Side-chain swaps in a minibinder against a viral superoxide dismutase

The target is the Cu-Zn superoxide dismutase of Paramecium bursaria Chlorella virus 1.

Target sequence: MTKNTSSLNVTKPVSAIAVLEGPVKGTVRFVEESSKVKISVDISGLKPNRKHGFHVHEAGDLTDGCTSACAHFNPFGTAHGGPDSKIRHVGDLGNILADKNGKAKYSFYDSMIKLRGKCNIIGRAIVVHADTDDLGLGGNAESLKTGNAGKRIGCAVIGYAKENFC

Starting binder sequence: SPAENLSKEKKFMNFVKTLKLFPPEEARKRVKIFIREYLPDLSEERKRKVREVFKRAHGTKDPKEIERLRLEFKRLIEQ

Here is the predicted structure of the unmutated complex.
């Protein structure tokens, strides 16, 4: 297999992918776009007509299911917030909304996660939660840790997507 | 609805408590998010007044003023 590195001076955006397998299943794709990351979800098996907490967790370790993913990715040691909060975990991507069929298929952007450097999410885990993330607005201690998002109903390691290589 | 409004009133005190953990710039952002998530149907005038209520609540330690602000919040969300 030959590397395509010597004849063209082409810069490609980094892409990442997470593949959820189980009752909550599908893909989450991450693509660098300028100073932001485009996030594309295509997930089924969600509770219909509900918002579901949606976070990058620190560890890409699924040896104990989603529990071994540990806490939200929080390299700066801040409080939980929503994606539009100035003070948030790097992994605080807010909620995904399931339609009437329990499916979420759409794209949005985040400016804090990266696919390289200190805030790089590759090798970590994406986790989908049973309940709505209150975005740090709930007024209890758990709100500032997890957003009261509840059980982890789906998770996957975030890896480099094939588009980076082939 | 009366049940929704009662829930929002209960959220006022809890939210103010956590709001005080943040500097004014972050508090303003969290207030905007609170209004977007819980009060999307208020008129723009009432949203402005709610932002001012939370700004004052963030800046005071006086429990009597916080209670007056809670009552003002209640009036703003009921109409």
């Amino acid at each position: 297999m030959t590397k395509n590195t010597s004849s063209l001076n082409v810069t490609k955006p980094v892409s990442a992918i997470a593949v959820l397998e189980g009752p909550v299943k599908g893909t989450v794709r991450f693509v660098e776009e300028s100073s932001k990351v485009k996030i594309s979800v295509d997930i089924s098996g969600l509770k219909p007509n509900r918002k579901h907490g949606f976070h990058v967790h620190e560890a890409g370790d699924l040896t104990d299911g989603c529990t071994s993913a540990c806490a939200h990715f929080n390299p700066f040691g801040t409080a939980h917030g929503g994606p539009d909060s100035k003070i948030r975990h790097v992994g605080d991507l807010g909620n995904i909304l399931a339609d009437k069929n329990g499916k979420a298929k759409y794209s949005f952007y985040d400016s804090m996660i990266k696919l390289r450097g200190k805030c790089n999410i590759i090798g970590r885990a994406i986790v989908v939660h049973a309940d709505t993330d209150d975005l740090g607005l709930g007024g209890n201690a758990e709100s500032l840790k997890t957003g009261n998002a509840g059980k982890r109903i789906g998770c996957a390691v975030i890896g480099y997507a094939k588009e980076n290589f082939c | 609805s009366p049940a929704e409004n009662l829930s929002k009133e209960k959220k006022f005190m809890n939210f103010v408590k956590t709001l005080k953990l943040f500097p004014p710039e972050e508090a303003r952002k969290r207030v905007k998010i609170f209004i977007r998530e819980y009060l999307p149907d208020l008129s723009e005038e009432r949203k402005r007044k709610v932002r001012e209520v939370f700004k004052r609540a963030h800046g005071t330690k006086d429990p009597k003023e916080i209670e007056r602000l809670r009552l003002e919040f209640k009036r703003l969300i009921e109409q």

All structures and binding outcomes described here are computational predictions, and none comes from an assay.

The first step makes two swaps in the binder, F15L and L42F. F15, in the first helix, rests against target L137, while L42 lies in a loop with no lasting target contact. In this variant, the predicted interaction is about the same, and the starting design remains the reference, the best design so far and the basis for the next step. L15 still meets target L137 and F42 finds no partner, so a smaller hydrophobic side chain appears adequate at position 15.

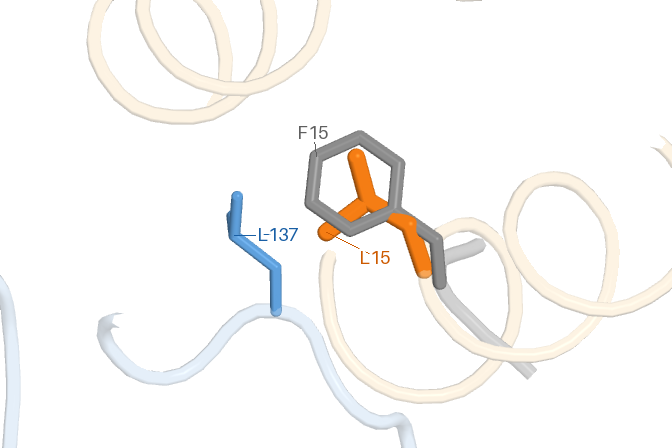
F15L beside target L137, with the old side chain in gray, the new one in orange and target residues in blue. Each close-up shows one of several predicted models, with close polar atoms joined by dashes; the description keeps to bonds found in a majority of the models.

The second step combines T18Y and R30L. T18, in the first helix, grazes target G136, G139 and L144. R30, in the second helix, hydrogen-bonds to the backbone of target H80, I87 and G136. The predicted change in binding is a decrease, and both swaps are dropped. The variant cannot be placed on the target with confidence. Leucine cannot donate arginine's side-chain hydrogen bonds, a plausible cause, though the tyrosine may contribute.

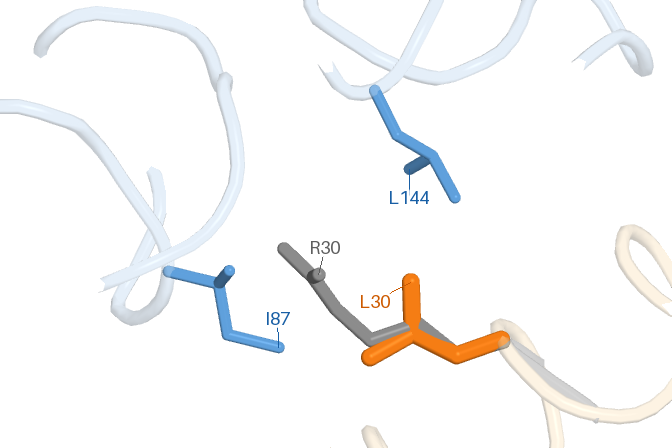
R30L with target I87 and L144, the old binder overlaid on the new pose.

Next come F15V and E26W. F15 touches target L137, while E26, in the second helix, lies against target S85, K86 and I87 and hydrogen-bonds to the backbone of the last two. It seems from the prediction that this variant binds less strongly than the reference. No reliable pose emerges. A bulky indole probably cannot replace the carboxylate as a hydrogen-bond acceptor, but its effect is not separable from that of the valine.

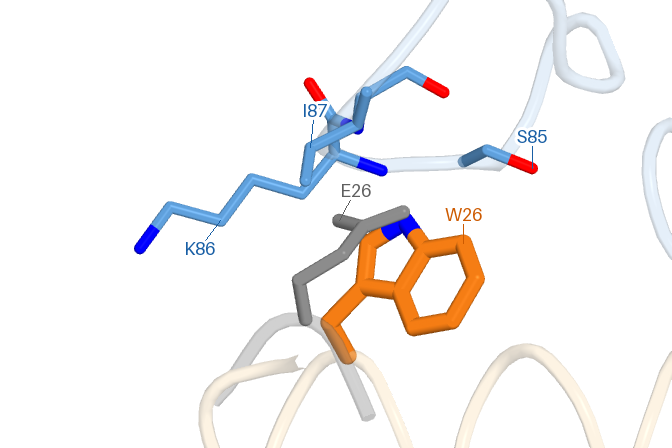
E26W with target S85, K86 and I87.

The fourth step pairs F15S, again opposite target L137, with I33F in the second helix, where isoleucine contacts target D84 and S85. The model says the pair weakens the interface, and the reference stands. The bound arrangement is uncertain. Serine may give up useful hydrophobic contact, or the new ring may crowd the target loop.

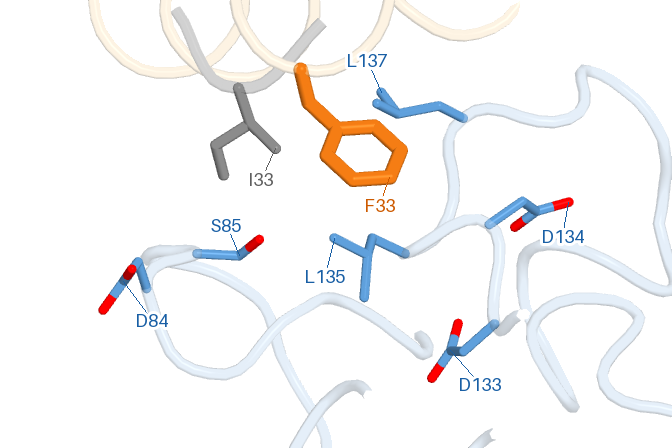
I33F with target D84, S85, D133, D134, L135 and L137.

The fifth step, K29A, shortens a second-helix lysine that lies against target K86. In the K29A variant, the predicted interaction is greatly strengthened, and it becomes the reference. A29 only brushes target K86, while binder T18 settles against target L144. The likely benefit is the removal of repulsion between two neighboring positive charges.

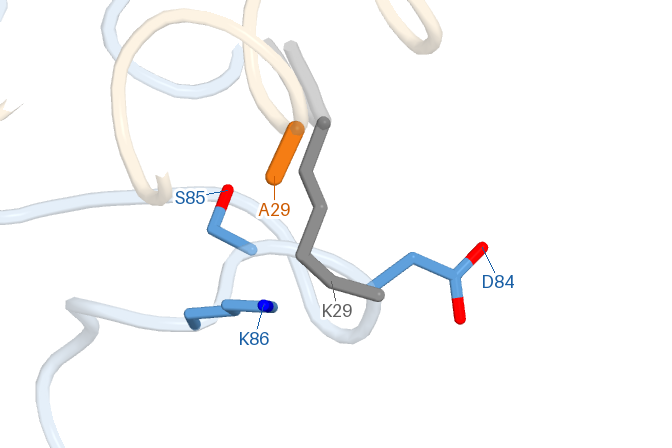
K29A with target D84, S85 and K86.

F22I then alters the loop between the first two helices, where the phenyl ring contacts target A79, I87 and L144. The computed change in binding is a large decrease, so F22 stays. The variant has no dependable pose. The ring bridges separate stretches of the target, and the shorter, branched isoleucine probably cannot span them.

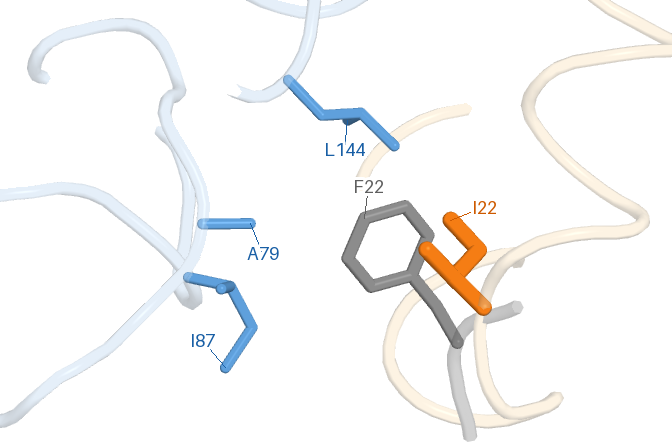
F22I with target A79, I87 and L144.

The seventh step, E26Q, puts an amide in place of the carboxylate that bonds to the backbone of target K86 and I87. This variant appears, by prediction, to bind far less strongly than the reference, and is discarded. Its placement is unresolved. Since glutamine is nearly the same size, the loss suggests a need for negative charge or for two acceptor oxygens facing backbone NH groups.

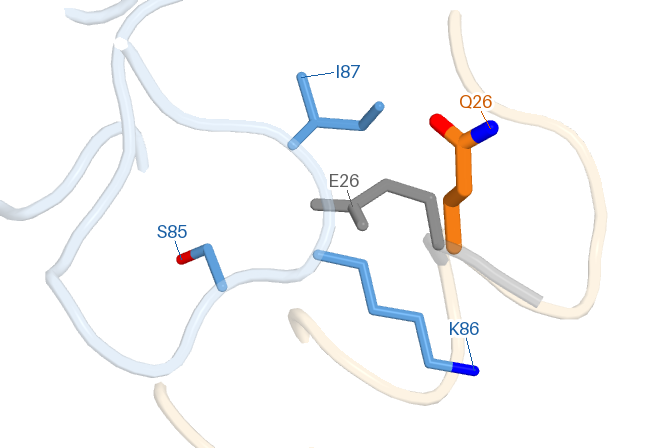
E26Q with target S85, K86 and I87.

The eighth step makes R28K and A29I in the second helix. R28 has no stable target contact, and A29 scarcely reaches target K86. The model says the pair greatly strengthens the interface, and both swaps enter the reference. I29 now lies against target K86 and binder P23 meets target I87, although binder I33 loses contact with target S85. Isoleucine plausibly covers the hydrocarbon stem of the target lysine without restoring the repulsion. K28 makes no lasting contact, but a contribution from it cannot be excluded.

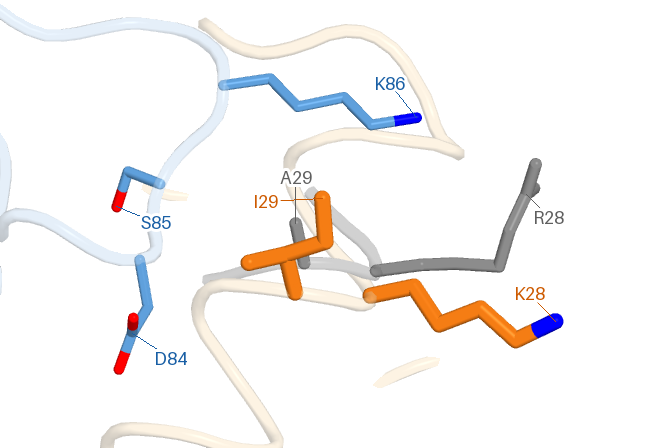
A29I and R28K with target D84, S85 and K86.

R36H next replaces a second-helix arginine that forms a salt bridge with target D84. In this variant, the predicted interaction is roughly preserved, and the reference is unchanged. H36 has no steady partner, and contacts lapse between binder E26 and target K86 and between binder Y38 and target L137. The salt bridge seems dispensable, perhaps because water competes for both charges.

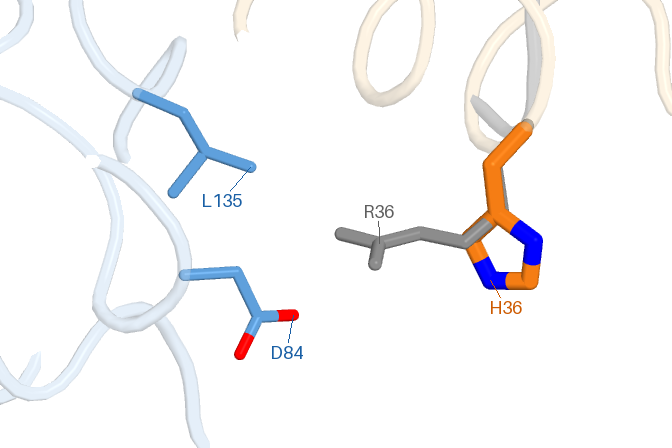
R36H with target D84 and L135.

The tenth step combines L21K and E37M. L21, in the first helix, grazes target L144. E37, in the second, forms a salt bridge with target K51 and touches target L135. The predicted change in binding is a large decrease, and neither swap is kept. K21 rests on target L144, but M37 only skims target T132 to L135 and L137. Losing the salt bridge is a reasonable explanation, though the new lysine and shifted contacts elsewhere may also matter.

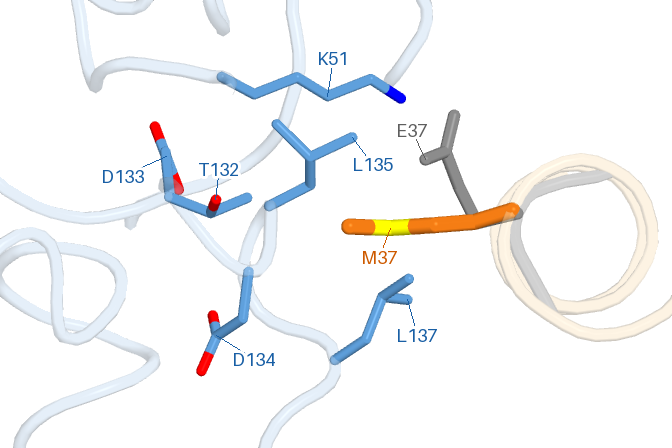
E37M with target K51, T132, D133, D134, L135 and L137.

K20N and R56K follow, in the first and third helices, where neither original residue keeps contact with the target. It seems from the model that this variant binds more strongly than the reference, which it replaces. Neither new residue holds a target contact. Binder K17 gains one with target G139, and binder Y38 loses one with target L137. These contacts do not clearly explain the gain.

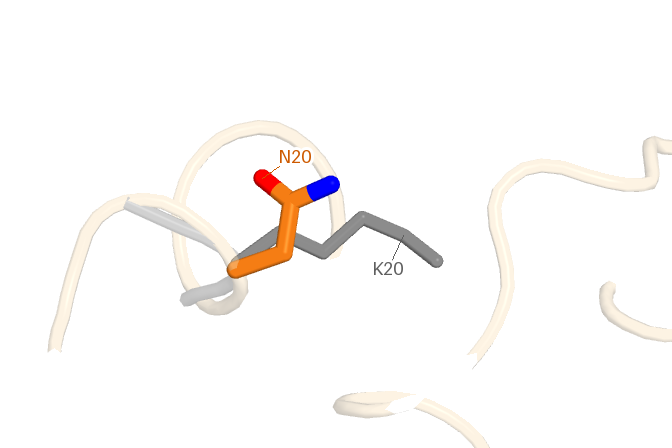
K20N, with no target residue close enough to be drawn.

The twelfth step makes T18R and R30F. T18 now lies against target G139 and L144, while R30 bonds to the backbone of target H80, I87 and G136 and touches target L137. The model says the pair severely weakens the interface, and it is dropped. No trustworthy pose results. Both nonpolar replacements of R30 accompany losses, which suggests that its hydrogen bonds matter, although T18 changes each time too.

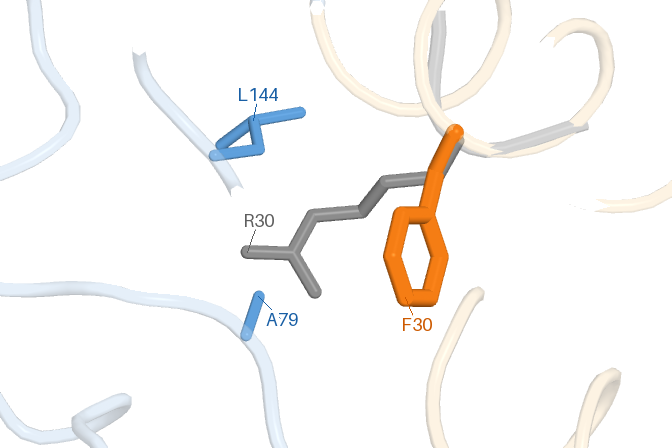
R30F with target A79 and L144, the old binder overlaid on the new pose.

The thirteenth step joins E26I and R36S, replacing the glutamate bonded to the backbone of target K86 and I87 and the arginine paired with target D84. In this variant, the predicted interaction is greatly weakened, and the reference stands. The binder's position is again uncertain. Because R36H is tolerated and E26Q alone is not, the missing carboxylate is the likelier cause.

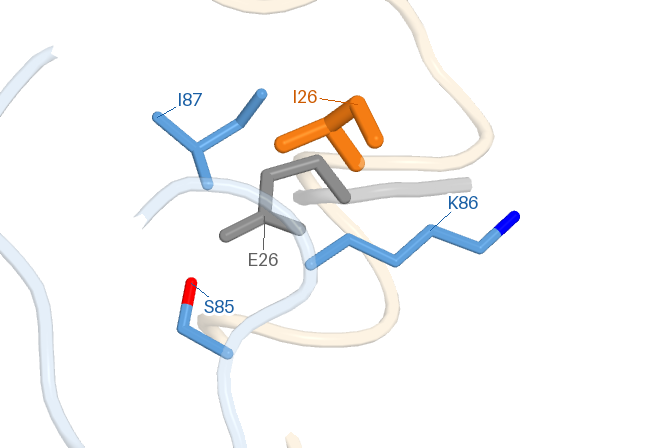
E26I with target S85, K86 and I87.

Next are N14Q and R36K. N14, in the first helix, lightly touches target L137, G138 and G139, and R36 pairs with target D84. The computed binding shows essentially no change, so neither swap is adopted. Q14 keeps the same faint contacts, and K36 hardly reaches target D84, further suggesting that this salt bridge contributes little.

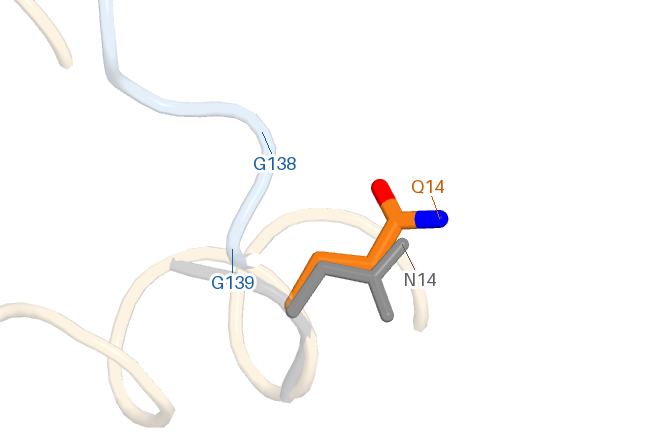
N14Q with target G138 and G139.

The fifteenth step enlarges two side chains through T18Y and F22W. T18 contacts target G139 and L144, and F22 contacts target A79, I87 and L144. The variant seems, in the prediction, to bind less strongly than the reference, and is set aside. W22 keeps the same partners and Y18 adds target N140. Binder K17 and P23 lose their contacts, while binder E26 and Y38 gain some. The contacts leave the cause unclear, though the larger rings may fit less comfortably around target L144.

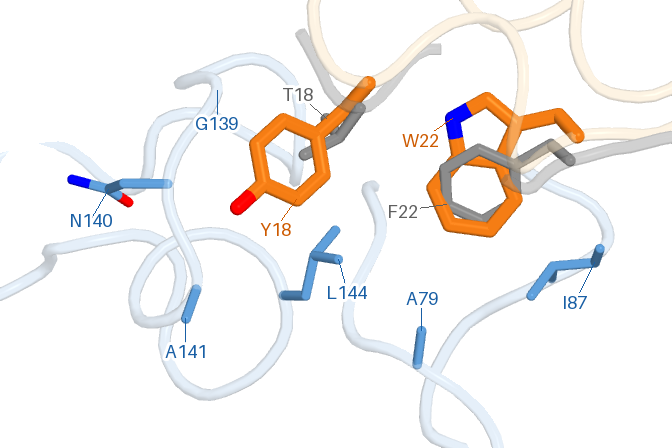
T18Y and F22W with target A79, I87, G139, N140, A141 and L144.

The best design overall is the reference set in the eleventh step. It differs from the start by K20N, R28K, K29I and R56K, has a confidently modelled interface, and is predicted to bind far better.

Final binder sequence: SPAENLSKEKKFMNFVKTLNLFPPEEAKIRVKIFIREYLPDLSEERKRKVREVFKKAHGTKDPKEIERLRLEFKRLIEQ

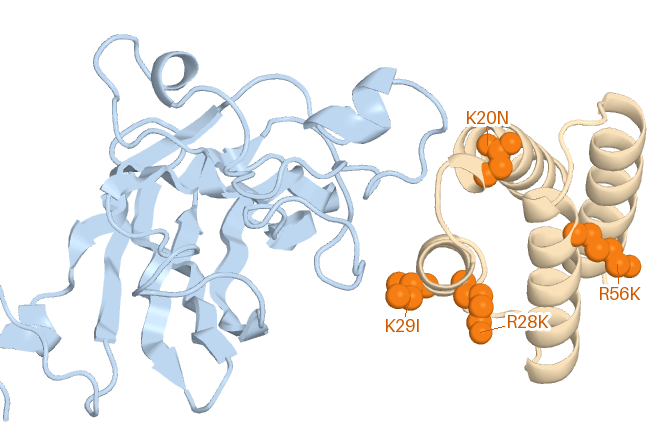
The final complex, with the target in pale blue, the binder in pale orange and side chains that differ from the start as orange spheres.

On this mostly loop-built site, the predictions favor binders that satisfy the target's backbone and cover its hydrophobic side chains. The clearest preferences are glutamate at binder position 26, bonded to the backbone of target K86 and I87, and phenylalanine at 22, spanning target A79, I87 and L144. Position 29 favors an uncharged side chain beside target K86, with isoleucine, tested alongside R28K, faring best. Paired swaps give less direct support for arginine at 30, glutamate at 37 opposite target K51, a compact residue such as threonine at 18, and phenylalanine or leucine at 15 against target L137. Position 36 is more forgiving.

The predictions argue against a lysine at binder position 29, a neutral residue at 26 and isoleucine at 22. More tentatively, they disfavor nonpolar residues at 30 and 37 and added bulk around target L144.